An isoleucine on an exposed strand marked the centre of the binding site on the ChsH2 C-terminal OB-fold domain-containing protein from Actinomycetes, the target of a 68-residue minibinder. All structures and outcomes described here were computed rather than measured, and real binding may differ.

Target sequence: MSFLEPEPTPATAPFWEGVREGVLRLQRGRTTGRCFFYPRPHSPFDPDEEVEWFDASGRATLVSYIINHRPLPDVDVLSPIIALVRLEEGPTLMTNIVDVEPDPAHLALDMPLQVVFRAAGDAVLPVFTPAFTPTTSGASAGEVRA

Starting binder: MESEALEARFRFLREISRAGDREEARRFLREFFEALRSAGWEFYRFVVAWRNLDGTEFRLSVDDLDDR

Computed backbone of the complex, before any changes:
């Protein structure tokens, strides 16, 4: 529905506190563990379930993207790549992909992503960079990359 | 409206990953392009990539809207 506003409110304050600490702090239902993105006092999946804050891994995979070679001035300040990502914890998030050339040759659906926190004026926003799954074995040649 | 382009991108990215077939995906794309044009944006070039519900992956490069 809507992206979190950068300006803290009591409902979003723990999220922005997490940003300052370099973590993606989200909510989940205490019983089901179902994670959701927009902060609220009750789970959108079960209104009777109490919710709790937790620190998400920051790992995601790429669901879909748009590379806009004429970026919209209001929303593309960090990157011409706008993407829907799926967090390891389940929910999807609308974000930017950074640290990669804005070209399909450098993106793949389901590619691993990791949250990073980037300055945008006076705010810091969570965006996603290509990640790799480091392994200590030699079997990782086809699995290492963003 | 100033946020209409932003809303169009959010709606599109959510809906396109739920497209059941190619024709539904094309309809979502048309609606997306029209919403962006309506908001005053002309696209010279962009790429869209997504996966349908059946797991089929698509990538569309738009560099000439008349050929689409």
């Amino acid at each position: 529905m809507s992206f979190l506003e950068p300006e803290p409110t009591p409902a979003t304050a723990p999220f922005w506190e997490g940003v300052r600490e370099g973590v993606l702090r989200l909510q989940r239902g205490r019983t089901t563990g179902r994670c959701f993105f927009y902060p609220r006092p009750h789970s959108p999946f079960d209104p009777d379930e109490e919710v709790e804050w937790f620190d998400a891994s920051g790992r995601a995979t790429l669901v879909s993207y748009i590379i806009n070679h004429r970026p919209l001035p209001d929303v593309d300040v960090l990157s011409p790549i706008i993407a829907l990502v799926r967090l390891e914890e389940g929910p999807t998030l609308m974000t930017n992909i950074v640290d990669v050339e804005p070209d399909p040759a450098h993106l793949a659906l389901d590619m691993p992503l990791q949250v990073v926190f980037r300055a945008a004026g006076d705010a810091v926003l969570p965006v996603f960079t290509p990640a790799f799954t480091p392994t200590t074995s030699g079997a990782s040649a086809g699995e290492v990359r963003a | 409206m100033e946020s209409e382009a932003l809303e169009a991108r959010f709606r599109f990215l959510r809906e396109i990953s739920r497209a059941g077939d190619r024709e539904e995906a094309r309809r979502f794309l048309r609606e997306f392009f029209e919403a962006l044009r309506s908001a005053g944006w002309e696209f010279y070039r962009f790429v869209v990539a997504w996966r349908n519900l059946d797991g089929t992956e698509f990538r569309l490069s738009v560099d000439d809207l008349d050929d689409r």

That isoleucine, Ile66, lay against binder residues Phe12 and Leu13 of the first helix, Phe32 of the second helix and Val48 of the first strand. Alongside, the binder's Arg45, Val47 and Ala49 made backbone hydrogen bonds to the target's His69, Ile67 and Tyr65. Each set of binder changes was judged against the best sequence so far, the working design.

Histidine in place of Phe32 and tryptophan in place of Glu57 were predicted to be harmful. The old side chains had rested on target Ile66 and Leu109 respectively, and the new design could not be placed reliably. A polar ring may have suited Ile66 poorly.

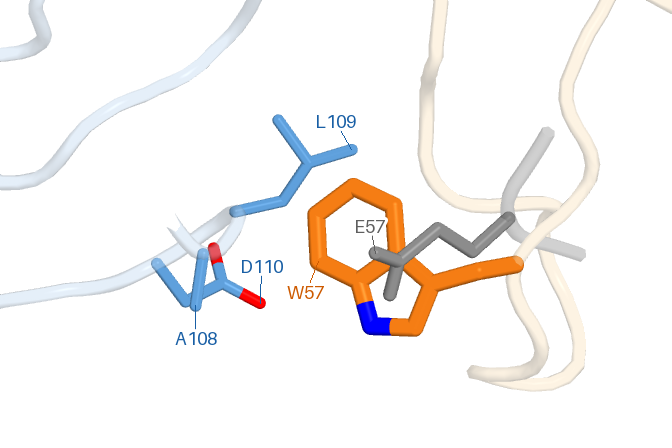
Tryptophan (orange) in place of Glu57 (gray), with target Ala108, Leu109 and Asp110 in blue. These views use one predicted model apiece and draw its polar contacts as dashes; the text counts only contacts that most of the models share.

With tyrosine in place of both Leu13 and Phe46, the modelled interaction got weaker. Leu13 had filled a largely nonpolar target patch formed by Ser64, Tyr65, Ile66, Ile82, Ala83 and Met94, whereas Phe46 had only grazed the target. No dependable pose emerged, though burying a hydroxyl in that patch could have been costly.

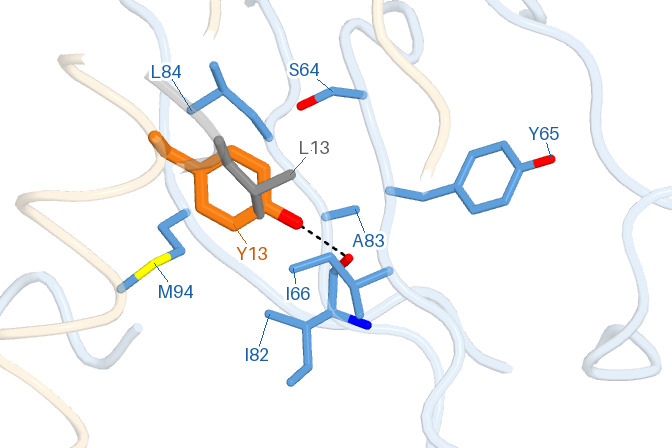
Tyrosine in place of Leu13, beside target Ile66, Ile82 and Met94.

Glutamate in place of Leu13, isoleucine in place of Arg14 and Tyr44, and arginine in place of Ile16 had a negative predicted effect. The binder's position became uncertain. Only Leu13 had been firmly engaged, so a charge in its nonpolar surroundings was the likeliest cause.

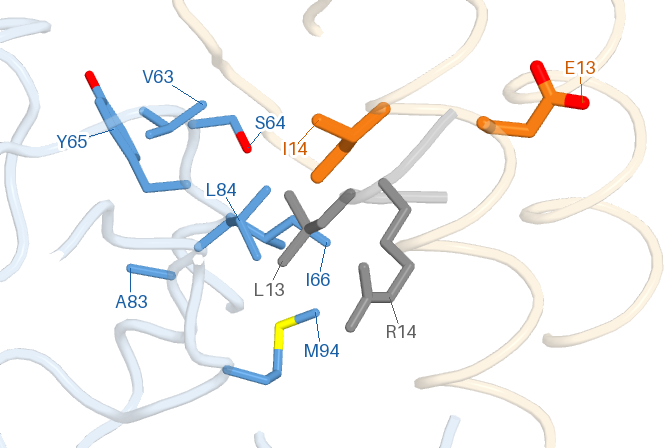
Glutamate in place of Leu13 and isoleucine in place of Arg14, near target Ile66 and Leu84.

Tyrosine in place of Arg9 and lysine in place of Arg26 were predicted to be helpful, and both entered the working design. Arg9, on the first helix, had formed a salt bridge with target Asp76 and touched Ile82. Tyrosine gave up the bridge but spread across Ile66, Asn68, Val75 and Ile82. Position 26 stayed clear of the target, so the ring's broader packing probably mattered more.

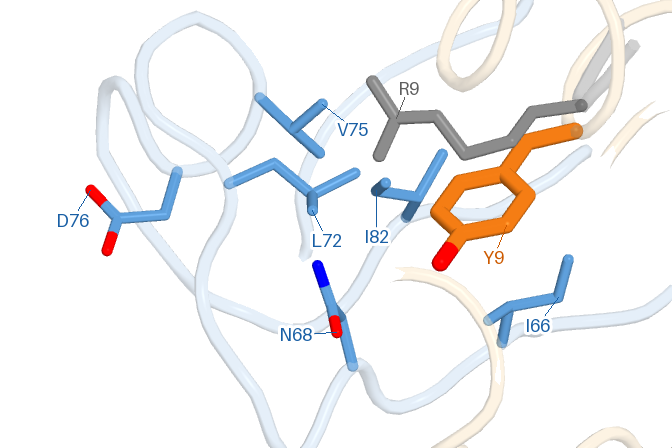
Tyrosine in place of Arg9, among target Ile66, Val75, Asp76 and Ile82.

A design with glutamine in place of Met1 and Ala49, phenylalanine in place of Glu42 and serine in place of Glu57 was expected to be a much weaker binder. It found no settled pose. Of the replaced residues, only Ala49 and Glu57 had made steady contact, suggesting a disturbance near target Tyr65 and Leu109.

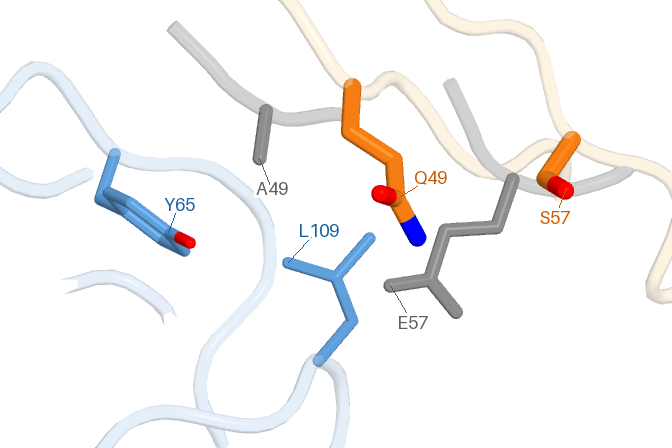
Glutamine in place of Ala49 and serine in place of Glu57, with target Tyr65 and Leu109.

Leucine in place of Tyr9, isoleucine in place of Leu13, alanine in place of Val47 and proline in place of Ala49 were predicted to be severely damaging. All four positions had touched the target, and no credible complex remained. Proline lacks an amide hydrogen and may have broken the strand pairing with target Tyr65.

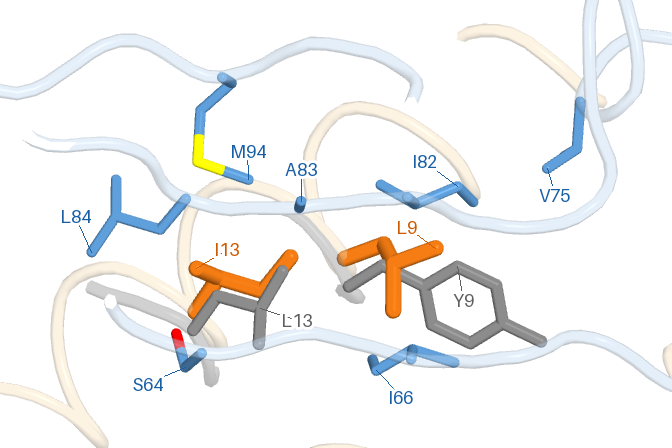
Isoleucine in place of Leu13 and leucine in place of Tyr9, near target Ile66 and Ile82.

With arginine in place of Phe10, phenylalanine in place of Leu13 and Trp50, and methionine in place of Phe43, the modelled interaction got stronger, and all four were kept. Phe13 retained the leucine's partners and also reached target Leu84, plausibly filling the patch better. Arg10 stayed on target Met94 but left Ile82, while Met43 and Phe50 made only glancing contact. Elsewhere, binder Tyr44 gained a backbone hydrogen bond to target His69, and Tyr9 traded packing on target Asn68 for Phe3.

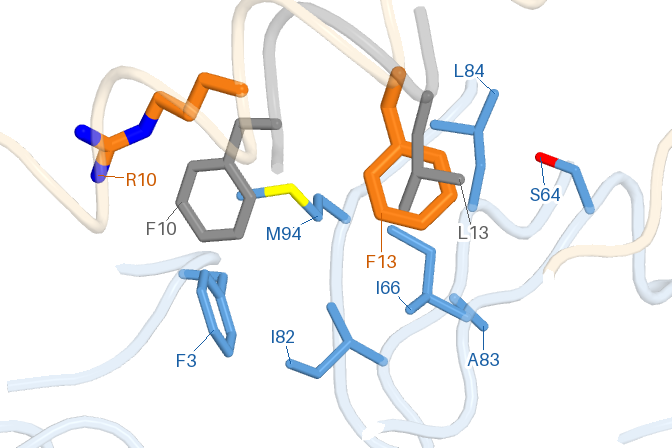
Phenylalanine in place of Leu13 and arginine in place of Phe10, with target Ile82, Leu84 and Met94.

The predicted effect of asparagine in place of Arg10 and methionine in place of Ile16 was negative. Position 10 still met target Met94, and position 16 still had no steady partner. Binder Tyr44 lost its bond to target His69 as Phe46 gained contact with target Ile66, leaving no clear explanation.

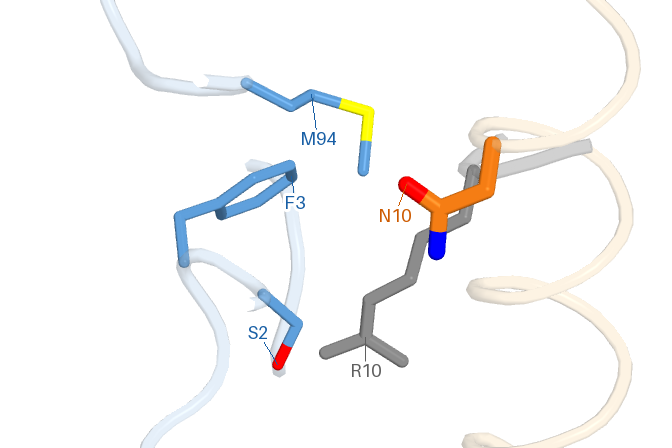
Asparagine in place of Arg10, near target Ser2, Phe3 and Met94.

Alanine in place of Tyr9, valine in place of Phe13, leucine in place of Tyr44 and histidine in place of Phe46 were predicted to be very harmful. In the working design, Tyr9 and Phe13 both covered target Ile66, Ile82 and Met94, and the tyrosine hydrogen-bonded to target Asn68. Small side chains presumably left this surface bare, although the variant's placement was too uncertain to tell.

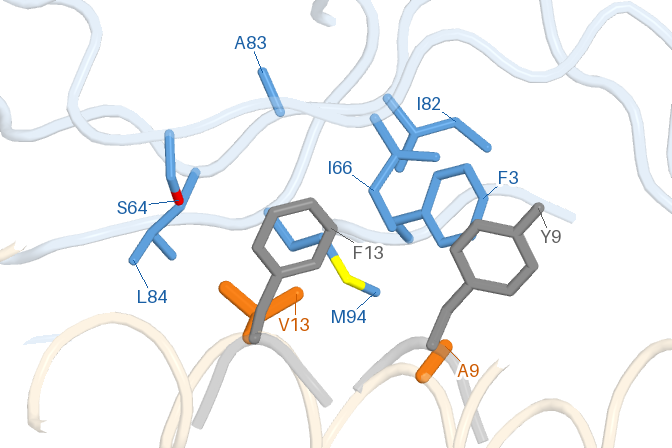
Valine in place of Phe13 and alanine in place of Tyr9, facing target Ile66, Ile82 and Met94.

The modelled interaction got much weaker with valine in place of Ala5, glutamine in place of Tyr9, asparagine in place of Arg10 and tyrosine in place of Phe12. Val5 settled against target Leu72, and positions 10 and 12 kept their partners, but binder Phe13 slipped off target Tyr65. Of the old tyrosine's contacts, Gln9 preserved only target Phe3, pointing to the missing ring as the probable cost.

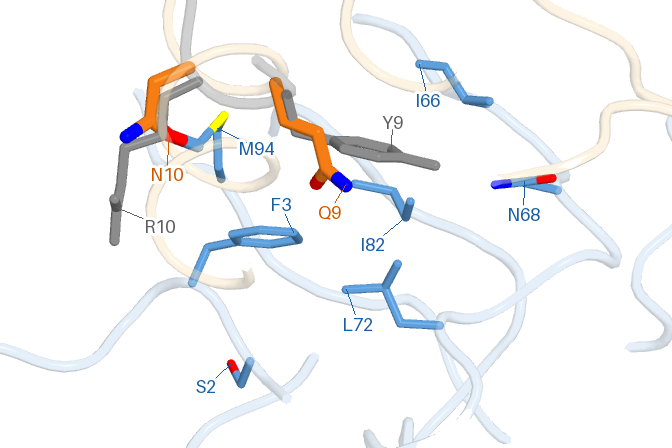
Glutamine in place of Tyr9 and asparagine in place of Arg10, with target Phe3, Asn68 and Met94.

Threonine in place of Val47 and valine in place of Ala49 were predicted to be advantageous and were carried forward. Both strand residues kept their backbone hydrogen bonds. Thr47 exchanged packing against target Pro104 for a hydrogen bond to His69, and Val49 reached past target Tyr65 to touch Leu109 as well. Both side chains are beta-branched and suit a strand, and either new contact could have helped.

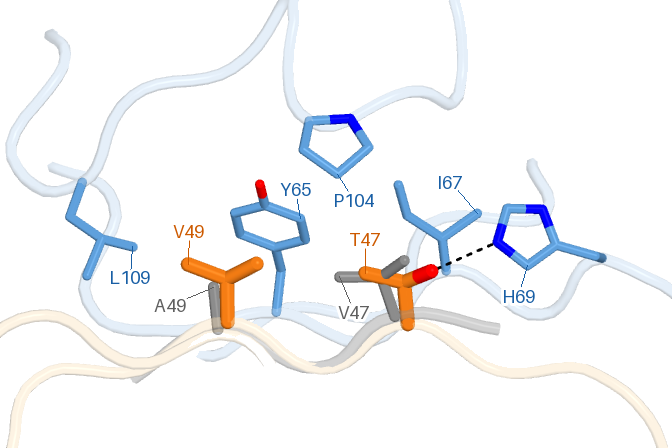
Threonine in place of Val47 and valine in place of Ala49, along target Tyr65, His69 and Leu109.

With valine in place of Ala5, glutamine in place of Phe13 and glutamate in place of Arg45, the design was expected to be a weaker binder. The pose shifted, drawing binder Tyr9 off target Val75 and Ile82. Gln13 hydrogen-bonded to target Ser64 and touched Leu84 but abandoned the rest of the patch. A new salt bridge from Glu45 to target Arg70 apparently could not compensate.

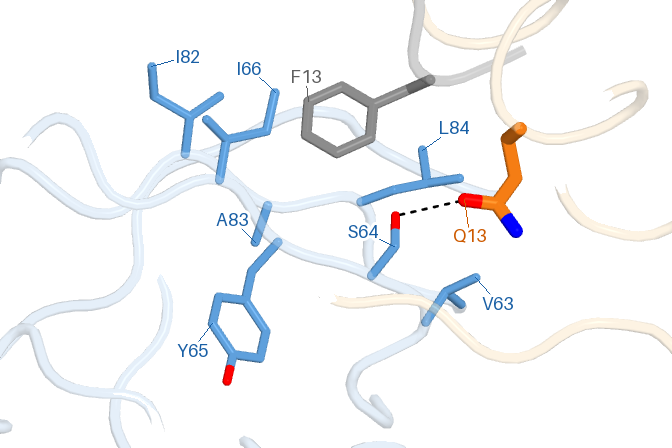
Glutamine in place of Phe13, beside target Ser64, Ile66 and Leu84.

Lysine in place of Leu6 and Phe13, asparagine in place of Tyr44 and phenylalanine in place of Glu57 had a strongly negative predicted effect. Leu6 had been lying against target Met1 and Phe3, and Phe13 in the central patch. Charges at these nonpolar contacts may explain why no convincing complex appeared.

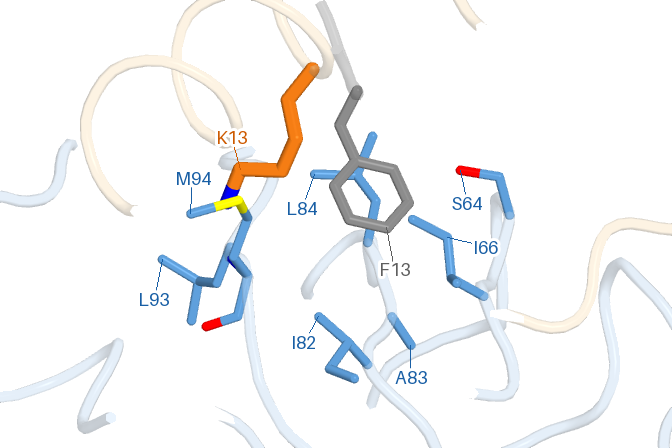
Lysine in place of Phe13, among target Ile66, Ile82 and Leu84.

Methionine in place of Phe13 and aspartate in place of Met43 were predicted to be damaging. Met13 held most of the patch but lost target Ile82, perhaps fitting less snugly than a ring. In the loop, Asp43 exchanged contact with target Asn68 for a salt bridge to Arg70. Like charges also drew together, binder Glu2 approaching target Asp74 and binder Arg45 approaching target Arg70.

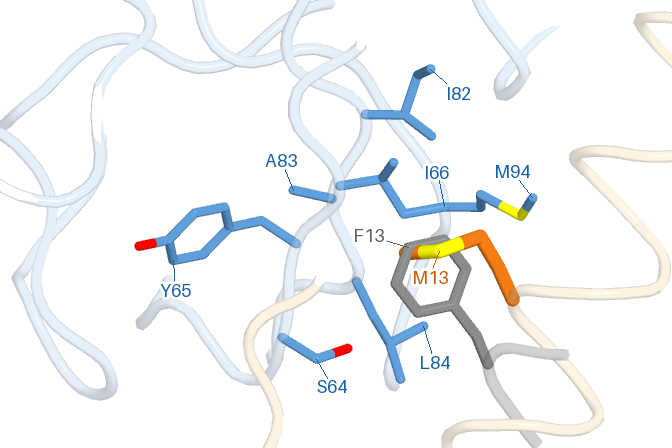
Methionine in place of Phe13, with target Ile66, Ile82 and Met94.

Leucine in place of Phe33, tyrosine in place of Trp41 and glutamate in place of Met43 had a positive predicted effect and joined the working design. Tyr41, in the loop, kept target Leu72 but released Pro73. Glu43 lost the contact with target Asn68, and position 33 remained off the interface. These contacts did not account for the gain.

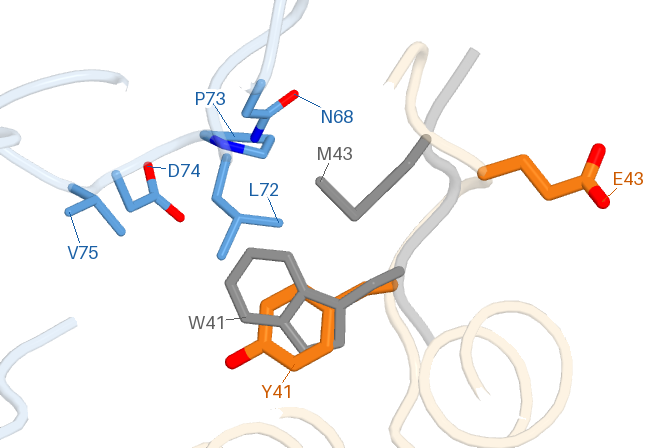
Tyrosine in place of Trp41 and glutamate in place of Met43, near target Asn68, Leu72 and Pro73.

With methionine in place of Phe12 and leucine in place of Phe13, Phe32 and Arg59, the modelled interaction got far weaker. Positions 12 and 32 both let go of target Ile66, and Leu13 touched only target Phe3, Ile66 and Ile82. Since position 59 stayed on target Pro104, dismantling the aromatic cluster was the more plausible cause.

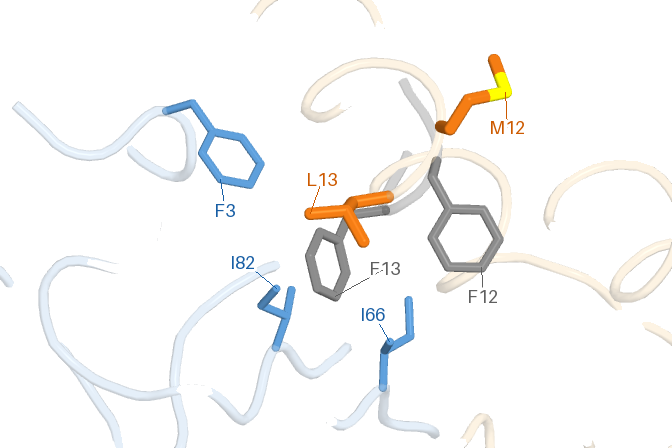
Leucine in place of Phe13 and methionine in place of Phe12, with target Phe3, Ile66 and Ile82.

A design with glutamine in place of Ser17, isoleucine in place of Tyr44, arginine in place of Phe58 and proline in place of Val62 was expected to be a stronger binder and was adopted. The serine had made no steady contact, but Gln17 reached target Val63 and Leu84. The other new residues had no lasting partners, so the longer footprint of the first helix may have been responsible.

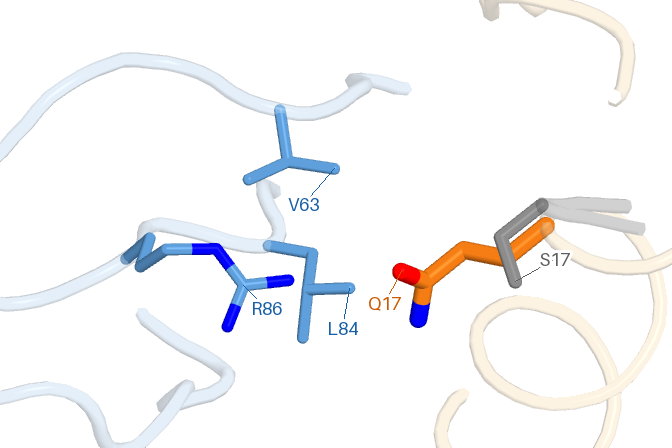
Glutamine in place of Ser17, beside target Val63, Leu84 and Arg86.

This design was the best overall and was expected to be a far stronger binder than the starting one. Its interface was confidently predicted and included a salt bridge from binder Glu43 to target Arg70.

Final binder: MESEALEAYRRFFREIQRAGDREEAKRFLREFLEALRSAGYEEIRFTVVFRNLDGTERRLSPDDLDDR

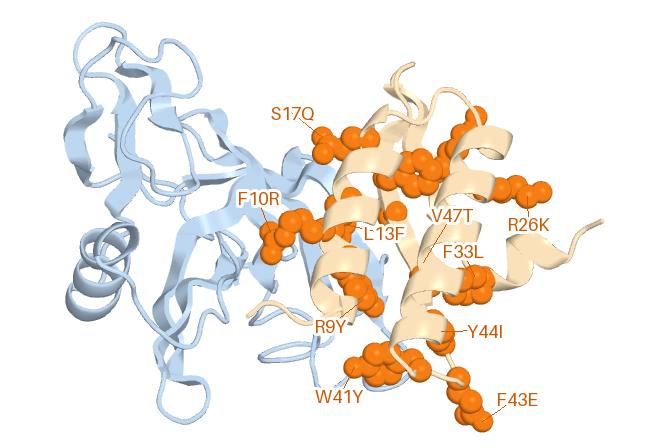
The final complex, with the target pale blue, the binder pale orange and side chains that differ from the start as orange spheres.

The predictions favored a binder that surrounded target Ile66 with aromatic rings: tyrosine at position 9, able both to pack and to hydrogen-bond to target Asn68, and phenylalanine at 12, 13 and 32. They also favored a strand paired with the target backbone from Tyr65 to His69, bearing threonine at 47 and valine at 48 and 49. At the rim, the best binder set Gln17 on target Val63 and Leu84, Tyr41 on target Leu72, and Arg51 opposite target Asp110. Because changes always came in groups, each preference remained an inference. The predictions went against smaller, nonaromatic residues at 9, polar or charged residues at 13, proline in the paired strand, and peripheral salt bridges gained at the expense of central packing.